The target was YfeD, an uncharacterized protein from Escherichia coli. Its binding site combined an N-terminal loop with a largely helical surface, where nonpolar side chains lay among charged ones.

Target sequence: MKRLRNKMTTEELAECLGVAKQTVNRWIREKGWKTEKFPGVKGGRARLILVDTQVCEFIQNTPAFHNTPMLMEAEERIAEYAPGARAPAYRQIINAIDNMTDIEQEKVAQFLSREGIRNFLARLDIDESA

Starting minibinder, 94 residues: SEEEKEEKAFKKFVKKMYKEFEEALKLYEKGDSDKFYEVYDMINNSPLSDKYKYRTIAKLRDKFGPTNPIAALILTPMLVKLYKEEKKRKAAQQ

The predicted pose of the binder on its target:
Amino acid sequence: MKRLRNKMTTEELAECLGVAKQTVNRWIREKGWKTEKFPGVKGGRARLILVDTQVCEFIQNTPAFHNTPMLMEAEERIAEYAPGARAPAYRQIINAIDNMTDIEQEKVAQFLSREGIRNFLARLDIDESA
Amino acid sequence: SEEEKEEKAFKKFVKKMYKEFEEALKLYEKGDSDKFYEVYDMINNSPLSDKYKYRTIAKLRDKFGPTNPIAALILTPMLVKLYKEEKKRKAAQQ
Repeated sequence: MKRLRNKMTTEELAECLGVAKQTVNRWIREKGWKTEKFPGVKGGRARLILVDTQVCEFIQNTPAFHNTPMLMEAEERIAEYAPGARAPAYRQIINAIDNMTDIEQEKVAQFLSREGIRNFLARLDIDESA
Repeated sequence: SEEEKEEKAFKKFVKKMYKEFEEALKLYEKGDSDKFYEVYDMINNSPLSDKYKYRTIAKLRDKFGPTNPIAALILTPMLVKLYKEEKKRKAAQQ
């Protein structure tokens, strides 16, 4: 596995994360990630992605990052050996909440206080029956 | 007992790894990401059993991950790398 560095080319980051280069290019474009021109580099004008907190938060909240078979197997080893560790789904939910704005968090909190978790889940079409 | 000795060694090791990983986070923000891989090597090459190597990564993730997205991200490939190394070690024992 390639080392994660604070400045990486698109190809290096894609290889490190186990995703296609096109996926990283799409993220740069859609999220406006900061890049630097890689000086003195031939053809294609390689760009260095600044792997900062924003980029890390996005990658951590990306389902494709969490759905690799190798990661799923490794997480099972943690579940076996560290039975007090928080579940991956719980961490994913918490990370998503942390990416919400303060206003969004407040509105969700008000909804949950008023309507309860069951109505919240029903609004999302989430149930255990199927 | 041997398990009690390993558990005590593990707790001491984790405290050391907390300090090393926190330093690695500081160095990362200054543009130096190599310390993370030194921390990985300390964990993987420790005399602790694989159980405690995984528990060390879990402890780092629980301590630093919820509040530091860089930590949360870097610990994921560390976990995968440890898993690959465990498989290599077990294959070599056959």

Binder helices 1 and 2 met the target's loop around Arg3 to Asn6, helix 3 lay against target Ile78 and Tyr81, and helix 4 ran from target Cys56 past Phe65 to Arg77. All structures and binding effects described here were computed, not measured. Each variant was made from the best design so far, the incumbent, and compared with it.

Once L73V+K81A was made, the predicted interaction with the target was strengthened, and this variant became the incumbent. Binder Val73 touched the same target residues as the larger leucine: Leu4, Cys56, Ile59, Gln60 and Phe65. Binder position 81 had no steady contact before or after, while binder Ser33 gained a hydrogen bond to the backbone of target Asn6. The edits came together, so neither could be credited alone.

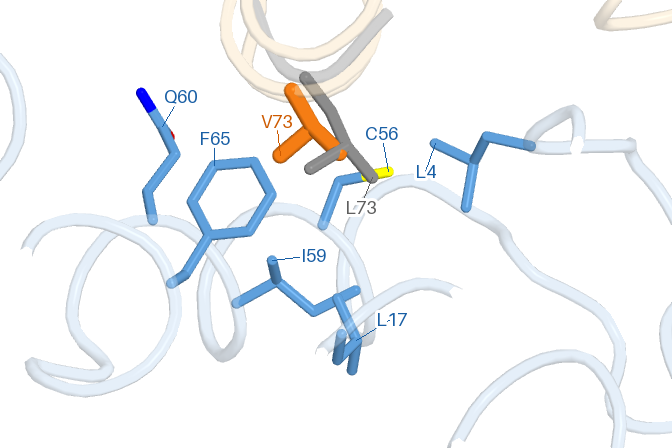
L73V near target Leu4, Cys56, Ile59, Gln60 and Phe65, with the old side chain gray, the new one orange and target residues blue. Only one of the repeated predictions is pictured each time, with dashes for its possible hydrogen bonds; the text counts only contacts that most of the models share.

For this binder, L79N was predicted to hinder binding and was dropped. Binder Leu79 had rested against target Ala74, Glu75 and Ile78. Asparagine kept the Ile78 contact and hydrogen-bonded to Glu75, but lost Ala74. An amide is costly to remove from water, and the new bond probably did not repay the loss of nonpolar packing.

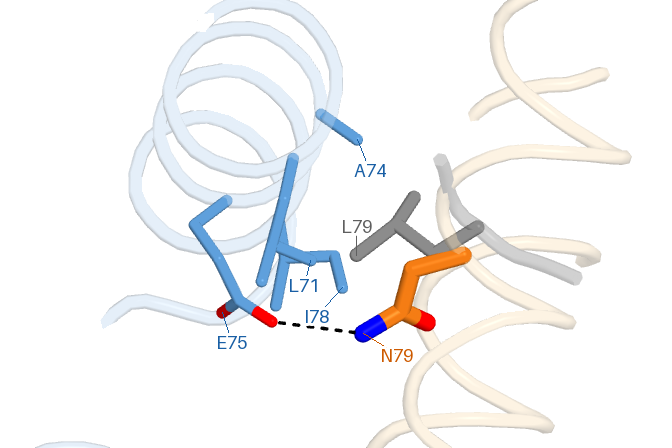
L79N beside target Leu71, Ala74, Glu75 and Ile78.

Modelled binding with Y54D held, leaving the incumbent in place. The binder's tyrosine had lain across target Arg77, Ile78 and Tyr81. Aspartate gave up Ile78 but formed a salt bridge with Arg77 and a hydrogen bond to Tyr81, apparently a fair exchange for the ring.

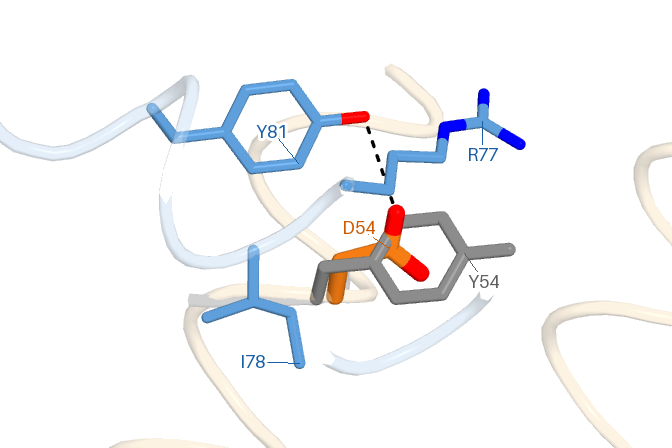
Y54D near target Arg77, Ile78 and Tyr81, with the old binder laid onto the new pose.

If tested, F13L+T76S would be expected to come out level with the incumbent, so it was not kept. Binder position 13 had no lasting target contact with either side chain. Binder Ser76 met target Phe65 and Leu71 as threonine had, suggesting that the extra methyl group mattered little.

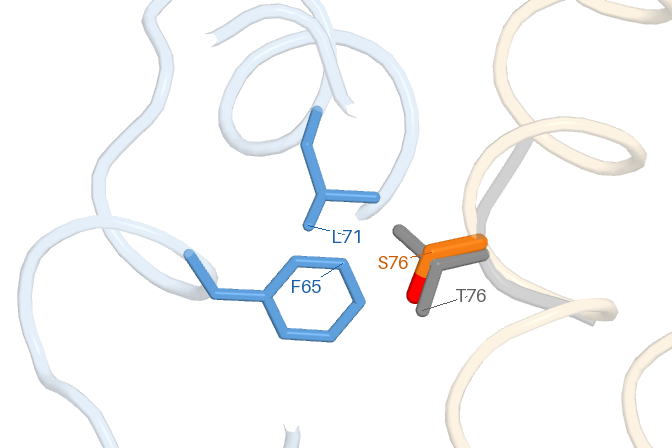
T76S beside target Phe65 and Leu71.

Against the target, the D62E variant was predicted to perform on par with the incumbent and was set aside. Binder Asp62 had touched target Arg86 and hydrogen-bonded to its backbone, whereas the longer glutamate found no steady partner. That loop contact seemed dispensable, although a new salt bridge between binder Lys87 and target Glu73 may have compensated.

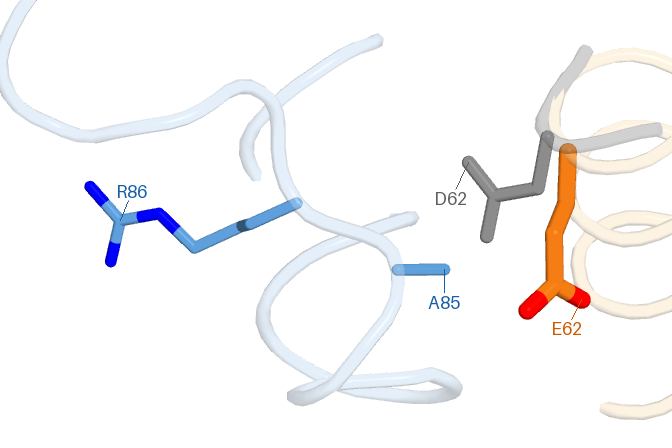
D62E near target Ala85 and Arg86.

Once Y83F was made, the computed interaction was preserved, and the incumbent stayed. Removing the binder's hydroxyl removed a hydrogen bond to target Glu73, but the ring still covered target Met70, Glu73, Ala74 and Arg77. The bond probably added little, as often happens when water can take a partner's place.

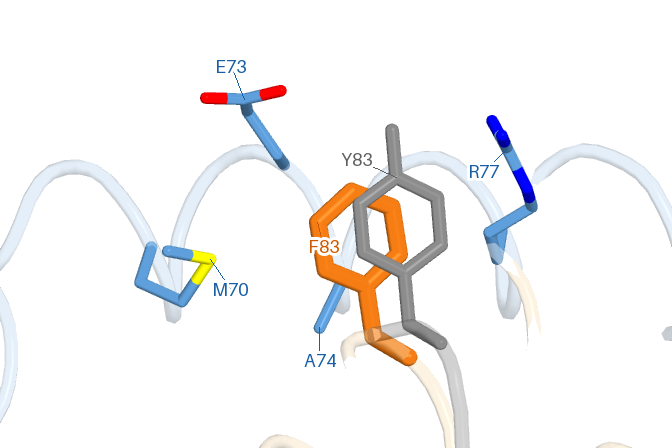
Y83F against target Met70, Glu73, Ala74 and Arg77.

For this binder, I74Q was binding-neutral in the prediction and was not adopted. Binder Ile74 had leaned on target Leu4. Glutamine instead hydrogen-bonded to the Leu4 backbone, while binder Tyr37 lost its own bond there, so one polar contact may simply have replaced another.

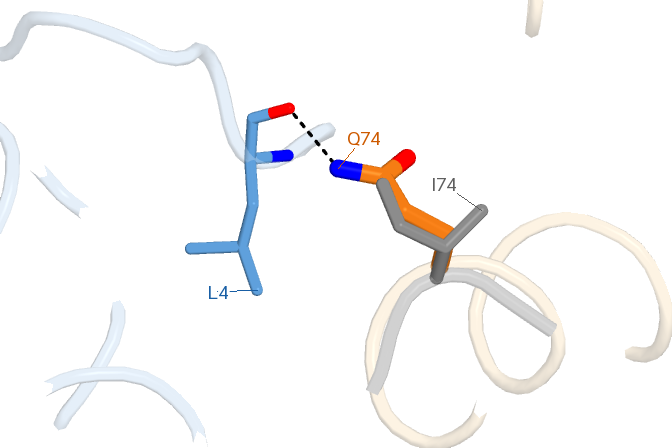
I74Q beside target Leu4.

Predicted binding with R61L+Y83H held, and neither edit was carried forward. Binder Arg61 had formed a salt bridge with target Glu75 while lying close to the positive charge of target Arg91. Leucine removed both attraction and repulsion, which may have cancelled, and settled against Arg91. Binder His83 kept the tyrosine's contacts, including the hydrogen bond to target Glu73.

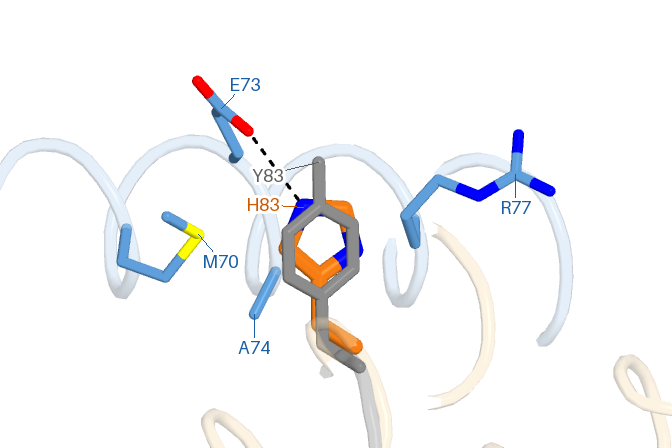
Y83H against target Met70, Glu73, Ala74 and Arg77.

If tested, M78L would be expected to come out slightly ahead, and it became the incumbent. Neither methionine nor leucine at this position in binder helix 4 touched the target steadily, so the contacts did not explain the small gain.

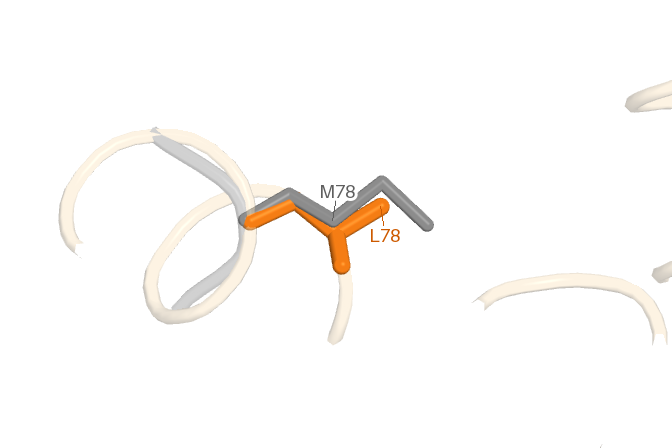
M78L, with no target residue close enough to be drawn.

Against the target, the I70H+I74V variant was modelled as on par with the incumbent and was not retained. Binder His70 kept the isoleucine's contacts with target Thr53 and Cys56 but lost Asp52, and binder Val74 still reached target Leu4. Nearby, binder Asp34 gained a salt bridge with target Arg3 as binder Tyr28 lost hydrogen bonds, suggesting a rearrangement without net benefit.

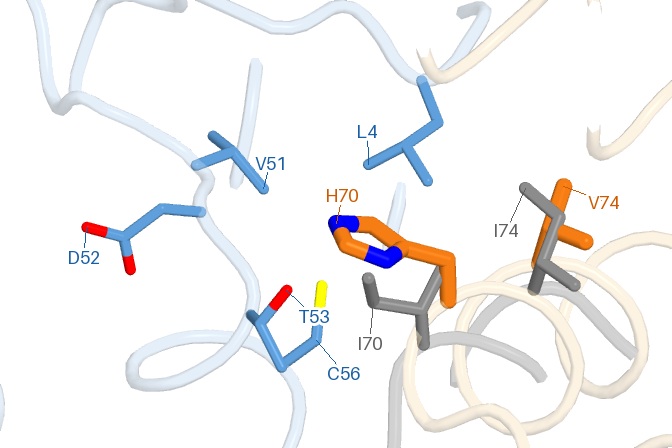
I70H+I74V near target Leu4, Val51, Asp52, Thr53 and Cys56.

Once Y37M was made, the predicted interaction was undermined, so the binder kept Tyr37. Methionine still lay against target Arg3 but could not reproduce the hydrogen bond to the backbone of target Leu4. That bond had also vanished with Y83F and I74Q at no evident cost, so losing the broad, rigid ring may have mattered more.

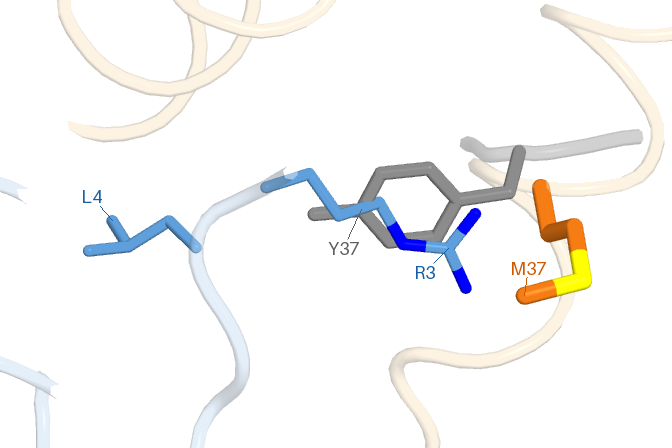
Y37M beside target Arg3 and Leu4.

For this binder, S33W was computed to hinder binding and was discarded. Binder Ser33 had touched target Arg5 and hydrogen-bonded to the backbone of target Asn6. Tryptophan lost that bond and spread over target Leu4, Arg5, Asn6 and Val51, while binder Tyr28 lost its packing against Arg5 and its backbone bond to Asn6. The bulky ring plausibly disturbed its neighbours' fit despite touching more of the target.

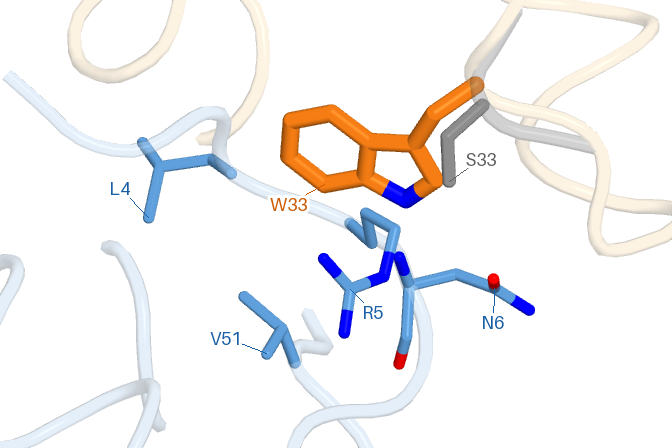
S33W among target Leu4, Arg5, Asn6 and Val51.

Binding with V80Q was predicted to hold, and the incumbent was unchanged. Binder Val80 had contacted target Met70 and Leu71. Glutamine kept Leu71, exchanged Met70 for target Met1 and hydrogen-bonded to target Thr68. Reaching a polar partner may have offset the cost of placing an amide among nonpolar residues.

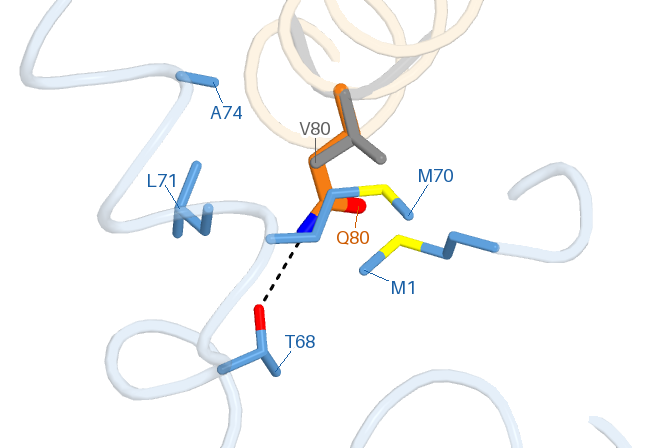
V80Q near target Met1, Thr68, Met70 and Leu71.

If tested, R61F would be expected to finish level with the incumbent, and it was not taken up. Like leucine earlier, the binder's phenylalanine gave up the salt bridge with target Glu75 and rested against target Arg91 without repelling it. This single edit supported the idea that the arginine's charge brought little net benefit.

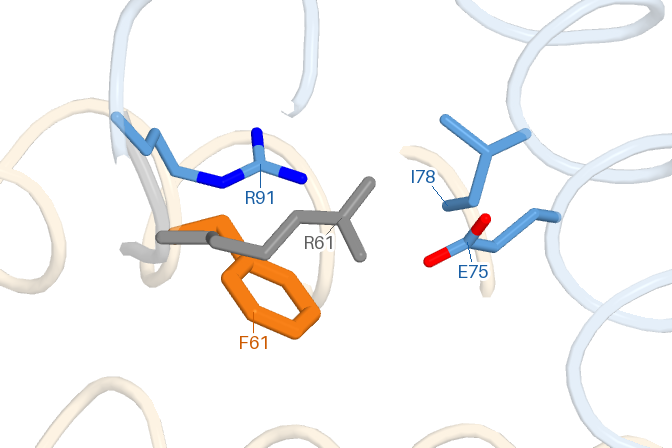
R61F near target Glu75, Ile78 and Arg91.

Against the target, the P77L variant was predicted to perform slightly better, and it became the incumbent. Binder Pro77 had touched target Met1, whereas leucine reached target Cys16 and Phe65. Met1 now met binder Tyr37, Tyr40 and Ala81, although binder Val80 lost target Met70. The gain may have come from fuller nonpolar packing, or from a steadier helix 4, since proline lacks the backbone NH used in helical hydrogen bonds.

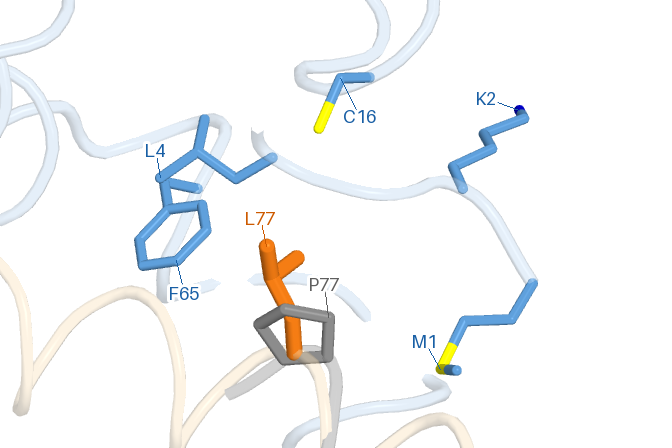
P77L near target Met1, Leu4, Cys16 and Phe65.

Once T76S was made on its own, the modelled interaction was preserved, and the incumbent kept threonine. The binder's serine again contacted target Phe65 and Leu71, while binder Leu77 additionally reached target Leu4 and Leu17. Either small side chain appeared to fit.

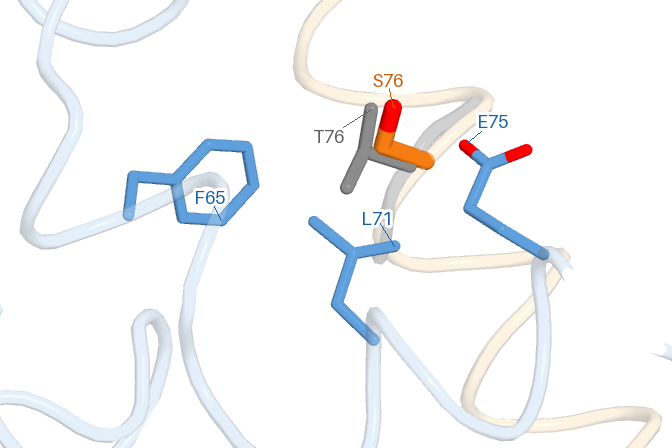
T76S near target Phe65, Leu71 and Glu75.

For this binder, Y83L was predicted to be binding-neutral and was not kept. Leucine retained the tyrosine's packing against target Met70, Glu73, Ala74 and Arg77 without its hydrogen bond, and binder Lys87 formed a salt bridge with Glu73. This patch apparently did not require an aromatic ring.

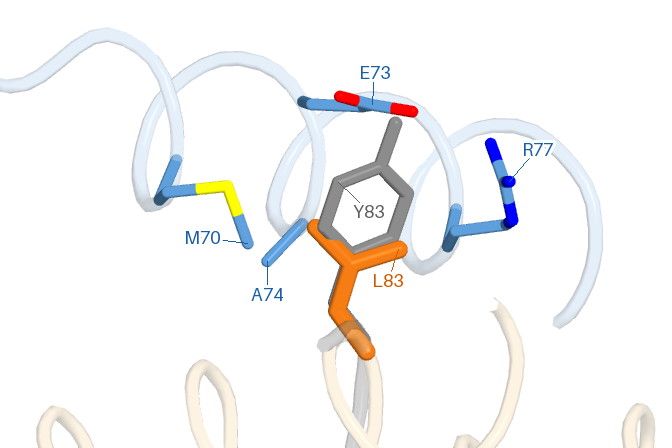
Y83L against target Met70, Glu73, Ala74 and Arg77.

The best design overall carried L73V+P77L+M78L+K81A, all in binder helix 4. It was predicted to bind far better than the start, and its interface was modelled with confidence.

Final sequence: SEEEKEEKAFKKFVKKMYKEFEEALKLYEKGDSDKFYEVYDMINNSPLSDKYKYRTIAKLRDKFGPTNPIAAVILTLLLVALYKEEKKRKAAQQ

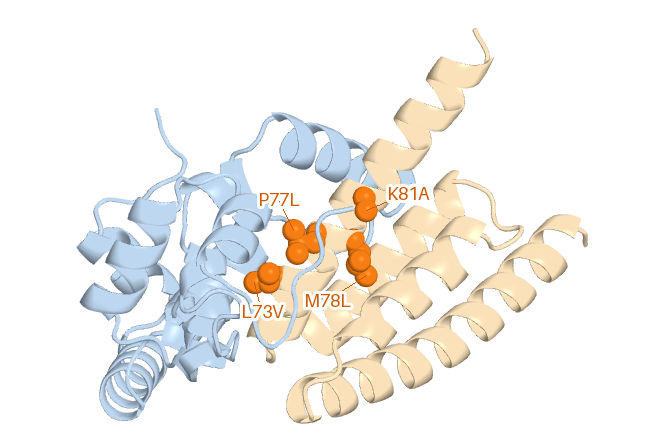
The whole final complex, with the target pale blue, the binder pale orange and the side chains that differ from the start as orange spheres.

Against this target, the predictions favored a largely nonpolar face on binder helix 4: Val73 on target Cys56, Ile59 and Phe65, binder Leu77 on target Cys16 and Phe65, and binder Leu79 on target Ala74 and Ile78. Binder Val73 and Ala81 were supported only as a pair, and Leu78 helped slightly without a steady contact. At the target's N-terminal loop, the predictions favored an aromatic binder Tyr37 and a small Ser33, alongside the extensive contacts of binder Tyr28, which was never edited.

The predictions left more freedom at binder positions 54, 61, 62, 70, 74, 76, 80 and 83, where the replacements tried changed little, even when they added hydrogen bonds or salt bridges. They argued against a polar asparagine at binder position 79, a flexible methionine in place of the ring at 37, and a bulky tryptophan at 33.